# Sequence Edits in a Minibinder Against an SbtR-like C-terminal Domain

The target is the Transcriptional regulator SbtR-like C-terminal domain-containing protein from Streptomyces sp. TS71-3.

Target sequence: MPLESGADAAGHHGVGGDALRGPAPARLHRNELAAVCDAVPPLLAELPPLDATRTWMHRFIDYMTTKIGMADALRLVIASGGDPYAQSRDLLDAAIERLLDAGVATGEYRTGVLPDDVLIGLSGIALAAGEPSQRAQAGRLIDLMLDGLRHRSQA

Starting binder, 65 residues: GKTVEERVEEAIEEYRELVELAVEKAERILERTGDPREARDSLLFLLALINNIFLAKLREIRRSA

Folding the sequences together gives this model.
Amino acid sequence: MPLESGADAAGHHGVGGDALRGPAPARLHRNELAAVCDAVPPLLAELPPLDATRTWMHRFIDYMTTKIGMADALRLVIASGGDPYAQSRDLLDAAIERLLDAGVATGEYRTGVLPDDVLIGLSGIALAAGEPSQRAQAGRLIDLMLDGLRHRSQA
Amino acid sequence: GKTVEERVEEAIEEYRELVELAVEKAERILERTGDPREARDSLLFLLALINNIFLAKLREIRRSA
């Protein structure tokens, strides 16, 4: 498994060692996912946590569903010797944790929600409801997930 | 030019090809890590991407038919 030297979410680039350790297509995929994850701080700066989370989840679904023409790039990523999902998971889990922590801090979200569970749920929505004609359905599924995040006694 | 049926068959072959590659990747991840959950989660993520590429191609074929 290629060494991972902690992809830098800011700036979307590895410094020196990353360029030498992984195939270029795998690094490009990490940089695209880093950009999706980098949307979290500005969203939290401008929106309450629930609205930031909803907006971010829609952007994640958009990212997962707008890769028309990406089959050749995906072949290269899959054929690479590394595990590009593991790197992406680390970035996505960190982004989700920031959203969850923000909602816990305001009292909107329950404690104890695992970022991995949110990521798995979002991947399932992208798999099952990823067509443009299903966007309302994906939105309803996102809202069900958000309801599950809410603190039950919203006083 | 290619018929709609030929284009659909090509899209199905691409889908099958990508799924086979994703399964092989998950098998290698399992061998390297010994972690069936990590292999499964990686496969799920790739299948979501593969499914959306396939459906987008079918939409394109329908739109241009």
């Amino acid at each position: 498994m290629p060494l991972e030297s902690g992809a830098d979410a800011a700036g979307h680039h590895g410094v020196g060692g990353d360029a030498l350790r992984g195939p270029a297509p795998a690094r490009l995929h990490r940089n695209e996912l880093a950009a999706v994850c980098d949307a979290v701080p500005p969203l939290l700066a401008e929106l309450p946590p629930l609205d930031a989370t909803r907006t971010w989840m829609h952007r994640f679904i958009d990212y997962m569903t707008t890769k028309i023409g990406m089959a050749d790039a995906l072949r290269l990523v899959i054929a690479s010797g590394g595990d590009p999902y593991a790197q992406s998971r680390d970035l996505l889990d960190a982004a989700i944790e920031r959203l969850l922590d923000a909602g816990v801090a305001t009292g909107e979200y329950r404690t104890g929600v695992l970022p991995d569970d949110v990521l798995i749920g979002l991947s399932g929505i992208a798999l099952a409801a990823g067509e443009p004609s299903q966007r309302a359905q994906a939105g309803r599924l996102i809202d069900l997930m958000l309801d599950g995040l809410r603190h039950r006694s919203q006083a | 030019g290619k018929t709609v049926e030929e284009r659909v068959e090509e899209a199905i072959e691409e889908y099958r090809e990508l799924v086979e590659l994703a399964v092989e990747k998950a098998e290698r991840i399992l061998e390297r890590t010994g972690d069936p959950r990590e292999a499964r989660d990686s496969l799920l993520f790739l299948l979501a991407l593969i499914n959306n590429i396939f459906l987008a191609k079918l939409r394109e074929i329908r739109r241009s038919a």

All structures and effects described here were computed, with each predicted complex judged at its binding interface; nothing was measured.

## 1. A48M/N51W

The starting design served as the first current lead. Its A48 and N51 both sat on binder helix 2 and lay against L127, a residue in a target helix. The variant replaced the small alanine with a longer methionine and the polar asparagine with a bulky tryptophan.

The double edit is computed to be strongly unfavorable, so the starting design remained the current lead. Neither new side chain settled into a dependable position in the model, and no replacement contacts could be read. Too much added bulk near L127 is a plausible reason, but the two edits were not separated.

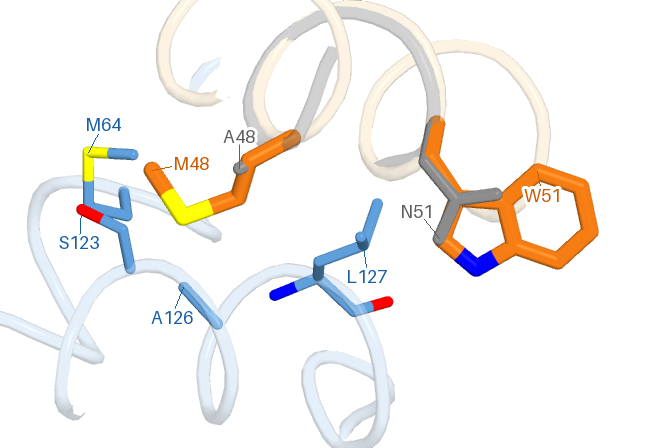
Close-up of A48M/N51W laid onto the earlier design's pose, with old side chains in gray, new ones in orange and target residues M64, S123, A126 and L127 in blue. Only one of the repeated predictions is pictured each time, with dashes for its possible hydrogen bonds; the text counts only contacts that most of the models share.

## 2. K57R

K57, on binder helix 2, had no steady contact with the target. The edit exchanged one positively charged side chain for another.

It is predicted to be tolerated, with essentially no change, and the current lead stayed as it was. R57 only grazed A71 of the target. Elsewhere, binder K25 lost its H-bond to the backbone of target I78, and binder A56 lost its contact with target I68. Keeping the positive charge at a position with so little contact probably explains the small effect.

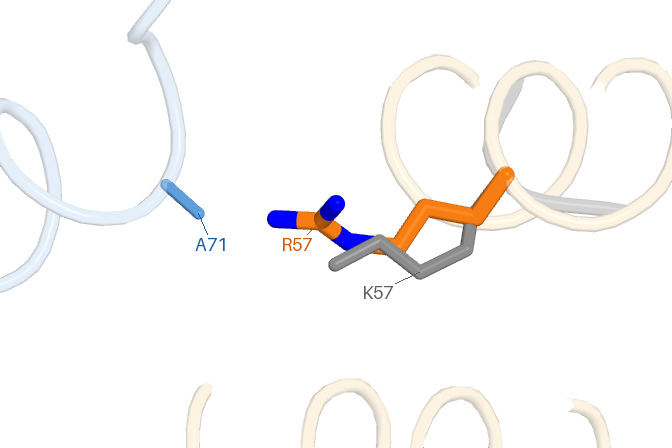
Close-up of K57R, with target residue A71 drawn.

## 3. K25Q/D41N

K25, on binder helix 1, used its side chain to H-bond to the backbone of target residues I78, S80 and G82, and it also lay against I78. D41, on binder helix 2, touched Y85 and I120, both in target helices. The variant replaced each charged residue with a neutral amide.

The modelled interaction became much stronger, and both edits were carried into the new current lead. Q25 kept only the H-bond to the G82 backbone, while N41 retained both of its neighbors. Binder E14 gained a contact along target R75, and binder L46 moved from I78 to P84.

The contacts alone do not account for so large a gain, since Q25 made fewer than K25 had. Neutral amides may be less costly to bury than charged groups, but the trial does not show which edit mattered more.

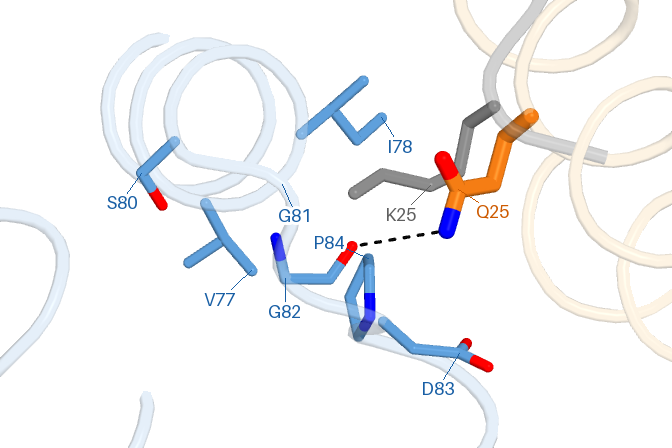
Close-up of K25Q, with target residues V77, I78, S80, G81, G82, D83 and P84 drawn.

## 4. N52E

N52, on binder helix 2, lay against target T65, and its side chain H-bonded to the backbone of target A126. The edit put a negatively charged glutamate in place of the neutral amide.

This variant is predicted to be highly damaging, and the current lead was kept. The model gave E52 no reliable placement, so its contacts remain unknown. A likely reason is that a negative charge could not take over the role of the neutral amide at this spot.

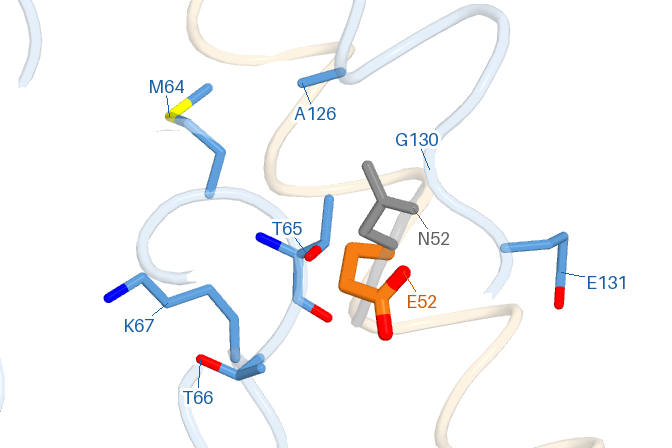
Close-up of N52E, with target residues M64, T65, T66, K67, A126, G130 and E131 drawn.

## 5. N51K

N51, on binder helix 2, rested against target L127. The edit replaced this short polar side chain with a longer, positively charged one.

The edit is computed to be favorable, by a plain margin, and K51 joined the current lead. K51 stayed against L127 and its side chain also formed an H-bond to that residue's backbone. Next to it in space, binder A48 gained a contact with target A126. The added H-bond is a reasonable explanation: lysine offers both a polar end and a length of nonpolar chain.

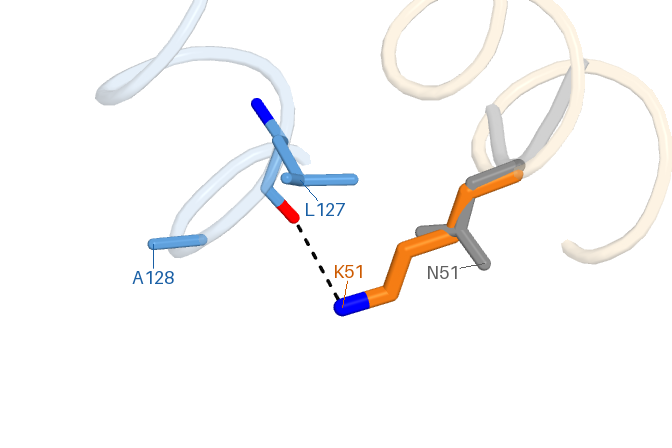
Close-up of N51K, with target residues L127 and A128 drawn.

## 6. E14L

E14, on binder helix 1, formed a salt bridge with R75, a residue in a target helix, and also lay alongside it. The edit substituted leucine, which is nonpolar and uncharged.

The modelled interaction became far weaker, and the current lead did not change. L14 had no trustworthy position in the prediction. Leucine cannot form a salt bridge with R75, so the lost charge pairing probably contributed.

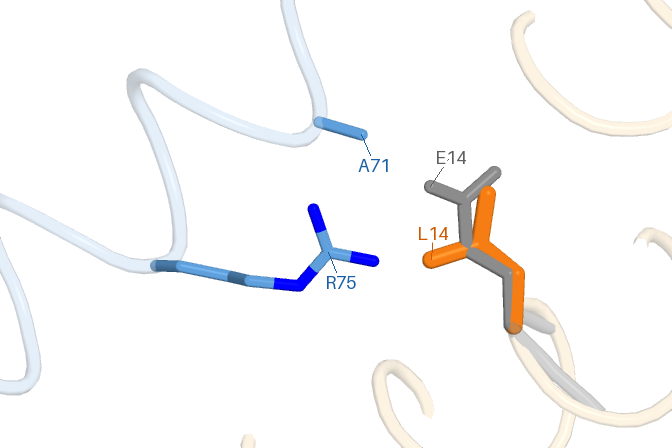
Close-up of E14L laid onto the earlier design's pose, with target residues A71 and R75 drawn.

## 7. R16E/Q25K

R16, on binder helix 1, had no steady target contact. Q25, on the same helix, H-bonded through its side chain to the backbone of target G82. The variant reversed the charge at position 16 and restored the lysine originally present at position 25.

Together the edits are predicted to be severely damaging, leaving the current lead in place. K25 again H-bonded to the backbone of I78, S80 and G82, and it lay against I78 and P84. E16 remained without a steady contact.

Other contacts shifted too. Binder E14 moved its packing from R75 to A71, L18 gained R75, and I29 gained D83, while F45 lost L92 and I53 lost M70. The richer set of contacts at position 25 therefore did not bring a better result. This agrees with the earlier gain from a pair that included K25Q, but the charge reversal at position 16 may share responsibility.

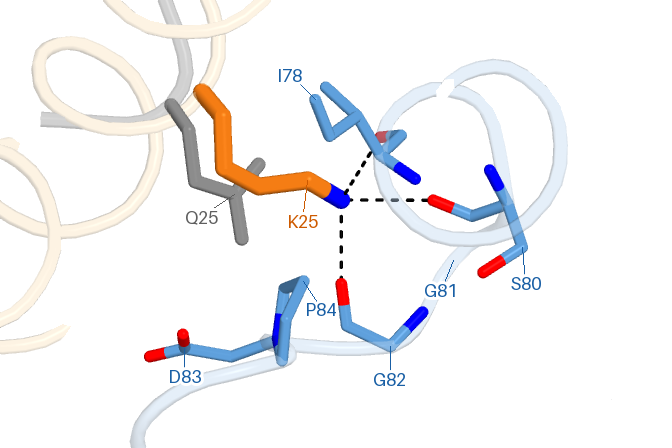
Close-up of Q25K, with target residues I78, S80, G81, G82, D83 and P84 drawn.

## 8. L21F/L49R

L21, on binder helix 1, lay against target I78. L49, on binder helix 2, was in contact with target M64 and M70. The variant enlarged the first side chain to an aromatic one and made the second long and positively charged.

The pair is computed to be very unfavorable, and neither edit was kept. Both new side chains lacked a dependable modelled position. Placing a charge beside two methionines is the more obvious chemical problem, but the effect of L21F was not isolated.

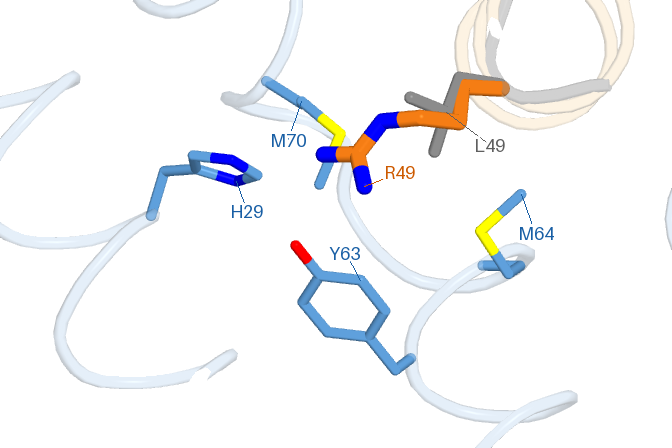
Close-up of L49R laid onto the earlier design's pose, with target residues H29, Y63, M64 and M70 drawn.

## 9. I53V

I53, on binder helix 2, touched M70 and A71, both in target helices. Valine is also nonpolar and branched, but slightly smaller.

Despite the modest change, the variant is predicted to be strongly damaging, and I53 stayed in the current lead. V53 still reached M70 and A71, although binder E17 lost its packing against target R75. Reduced nonpolar bulk may have hurt the fit, but the contacts do not explain why the penalty was so large.

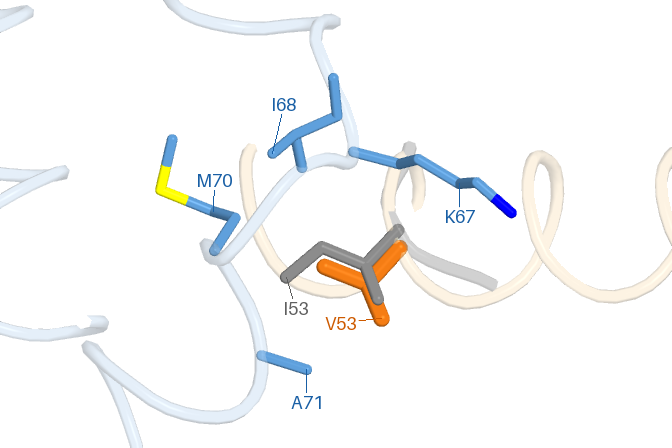
Close-up of I53V, with target residues K67, I68, M70 and A71 drawn.

## 10. K57R

This edit was tried again, now on a lead carrying Q25, N41 and K51. In that setting K57, on binder helix 2, made only slight contact with target I68 and A71.

This time the edit is predicted to be advantageous, by a plain margin, and R57 was carried forward. R57 grazed A71 alone, and binder E14 lost its packing along R75. These contacts offer no explanation for the gain. The positive charge was retained, as it had been when the same edit made no real difference to the starting design, so the benefit may depend on the surrounding sequence and deserves caution.

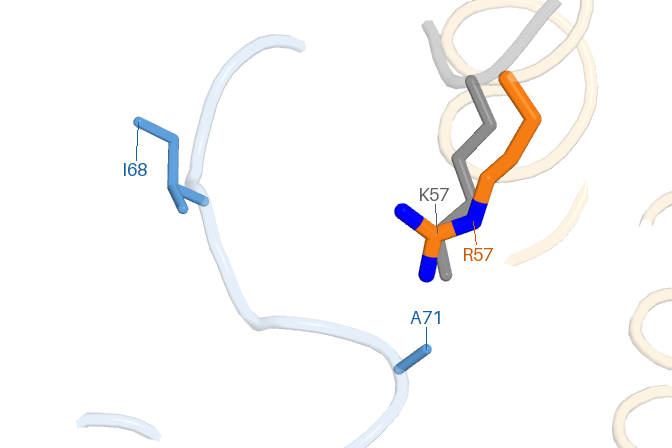
Close-up of K57R, with target residues I68 and A71 drawn.

## 11. F45Y

F45, on binder helix 2, contacted M64, Y85, S88 and L92, all in target helices. Tyrosine keeps the aromatic ring but adds a polar hydroxyl.

The variant is computed to be greatly unfavorable, and the current lead retained F45. The model could not place Y45 with confidence. The added hydroxyl probably sat poorly in a largely nonpolar site.

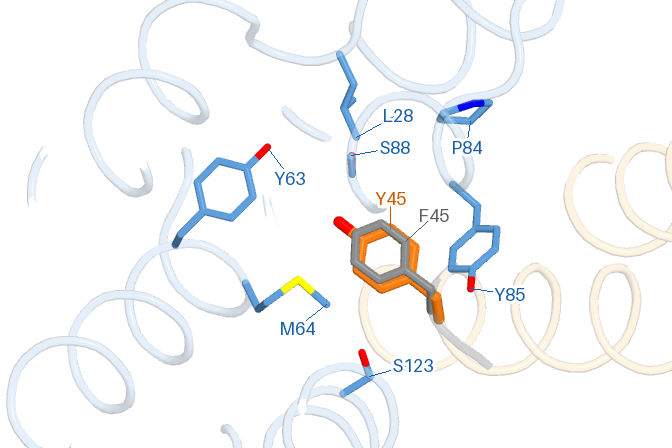
Close-up of F45Y laid onto the earlier design's pose, with target residues L28, Y63, M64, P84, Y85, S88 and S123 drawn.

## 12. R40A/F45Y

Here the tyrosine edit was combined with a change at R40, a binder helix 2 residue with no steady target contact. F45 again touched M64, Y85, S88 and L92. The second edit removed the positive charge and most of the side chain at position 40.

The modelled interaction became much weaker, and both original residues were kept. Y45 now had a readable position: it held M64, Y85 and S88 and formed an H-bond to S88, but lost L92. A40 made no steady contact. Elsewhere, binder L21 gained R75, L44 lost I120, and N52 lost its H-bond to the A126 backbone. The new H-bond evidently did not make up for the other changes, although the part played by R40A is unknown.

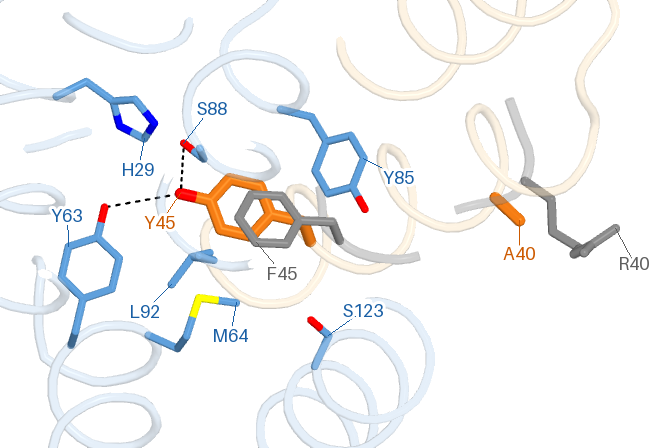
Close-up of F45Y/R40A, with target residues H29, Y63, M64, Y85, S88, L92 and S123 drawn.

## 13. L55F

L55, on binder helix 2, lay against E131, a residue in a target loop. The edit replaced leucine with a larger, aromatic phenylalanine.

It is predicted to be highly damaging, so L55 remained in the current lead. F55 still touched E131, and binder A56 gained a contact with target I68. Nothing in these contacts explains the loss; the greater size of phenylalanine is only a possible cause.

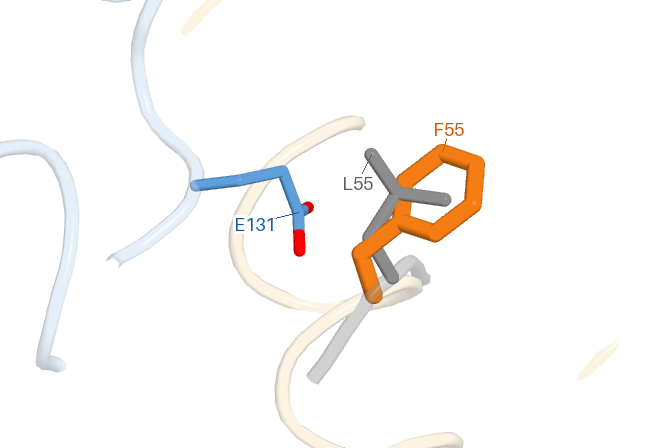
Close-up of L55F, with target residue E131 drawn.

## 14. F45M

F45 on binder helix 2, still in contact with target M64, Y85, S88 and L92, was replaced by methionine. This side chain is nonpolar and flexible but has no aromatic ring.

The edit is computed to be strongly unfavorable, and F45 was retained. M45 was not placed reliably. Loss of the ring is a likely factor, suggesting that nonpolar character alone was not enough here.

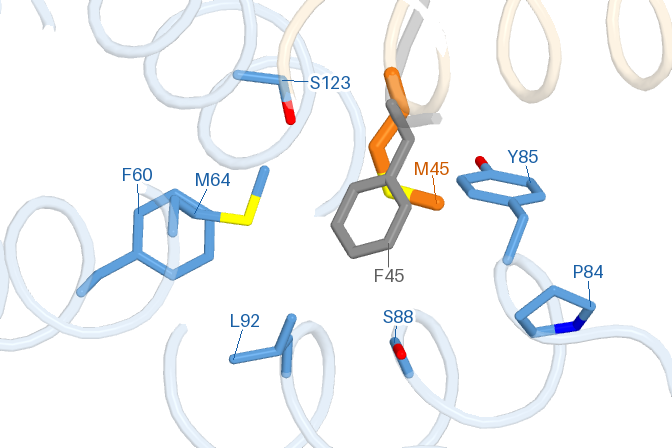
Close-up of F45M laid onto the earlier design's pose, with target residues F60, M64, P84, Y85, S88, L92 and S123 drawn.

## 15. I29V

I29, on binder helix 1, made only a marginal contact with D83 in a target loop. The edit trimmed it to the slightly smaller valine.

The variant is predicted to be tolerated, with no meaningful difference, and the current lead was left unchanged. V29 kept the same slight contact with D83, while binder Q25 gained a contact with target I78. The position contributed little contact to begin with, which probably explains the neutral result.

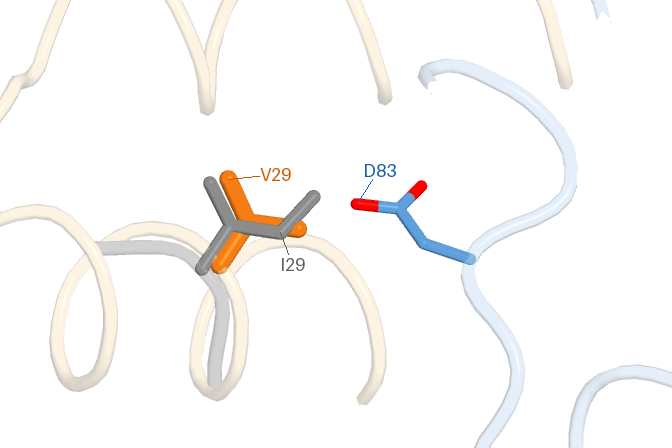
Close-up of I29V, with target residue D83 drawn.

## 16. L49A

L49, on binder helix 2, contacted M64, M70 and L74, all in target helices. Alanine is nonpolar too, but much smaller.

The modelled interaction weakened greatly, and L49 was kept. A49 barely reached M64 and lost the other two residues. Binder L18 also lost A71, L44 lost I120, and N52 lost its H-bond to the A126 backbone. The missing nonpolar bulk is the likeliest reason.

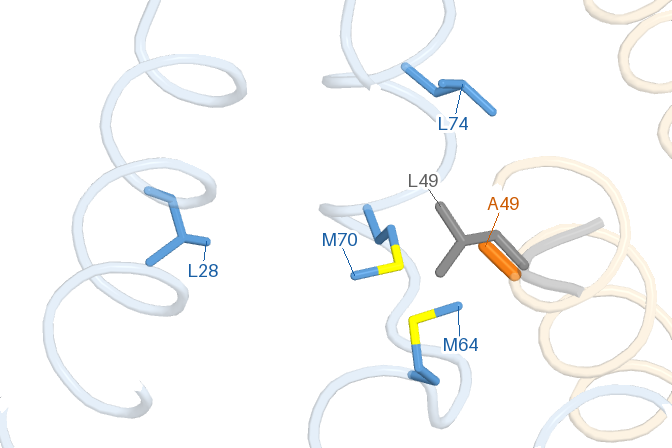
Close-up of L49A, with target residues L28, M64, M70 and L74 drawn.

## 17. R28K/F45Y

R28, on binder helix 1, only skimmed target I78, while F45 on helix 2 held M64, Y85, S88 and L92. The variant preserved the positive charge at position 28 and added the tyrosine hydroxyl at position 45.

The combination is predicted to be severely damaging, and neither edit was adopted. No dependable position emerged for K28 or Y45. The result matches the loss seen with F45Y alone, so the hydroxyl is again a plausible cause, but the contribution of R28K cannot be judged.

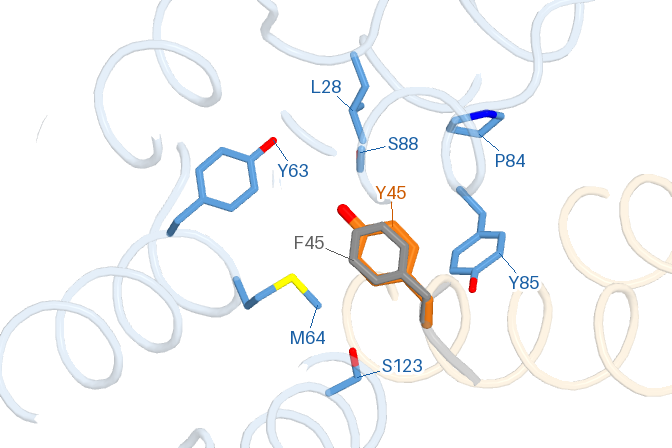
Close-up of F45Y laid onto the earlier design's pose, with target residues L28, Y63, M64, P84, Y85, S88 and S123 drawn.

## Overall Best Design

The best design combined K25Q, D41N, N51K and K57R. Its modelled interaction was far stronger than that of the starting binder, and its interface was predicted with confidence.

Best binder sequence: GKTVEERVEEAIEEYRELVELAVEQAERILERTGDPREARNSLLFLLALIKNIFLARLREIRRSA

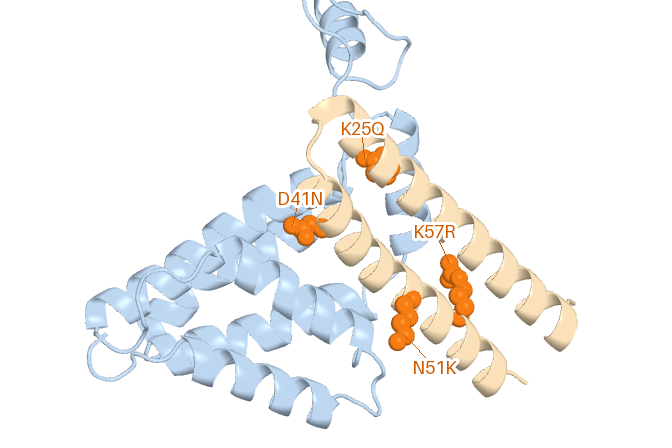
The whole complex, with the target in pale blue, the binder in pale orange and the side chains that differ from the start shown as orange spheres.

## What This Target Wants From a Binder

The predictions favor a nonpolar core on binder helix 2, facing the target's M64, M70, A71, L74, Y85 and L92. Position 45 favors phenylalanine: methionine and tyrosine both fared much worse, so the site appears to call for an aromatic ring without a hydroxyl. Position 49 favors leucine over the much smaller alanine, and the failed pair containing arginine also gives no support for a charge there. Position 53 favors isoleucine over valine, and position 55 favors leucine over phenylalanine, although the contacts explain neither preference well.

Around this core, polar groups need to match their partners. Position 14 favors a glutamate that can pair with target R75. Position 52 favors asparagine, whose side chain reaches the A126 backbone, over glutamate. Position 51 favors lysine, which lies against L127 and H-bonds to its backbone.

Glutamine at 25 and asparagine at 41 were favored as a pair; their separate effects remain unresolved. Arginine at 57 helped only in the later sequence, and position 29 accepted either isoleucine or valine.

The predictions advise against placing charge or a hydroxyl in the nonpolar core, shrinking its side chains, or removing the charge that pairs with R75. They also advise against judging an edit by its number of contacts alone: lysine at 25 made more than glutamine, yet appeared in the weaker designs.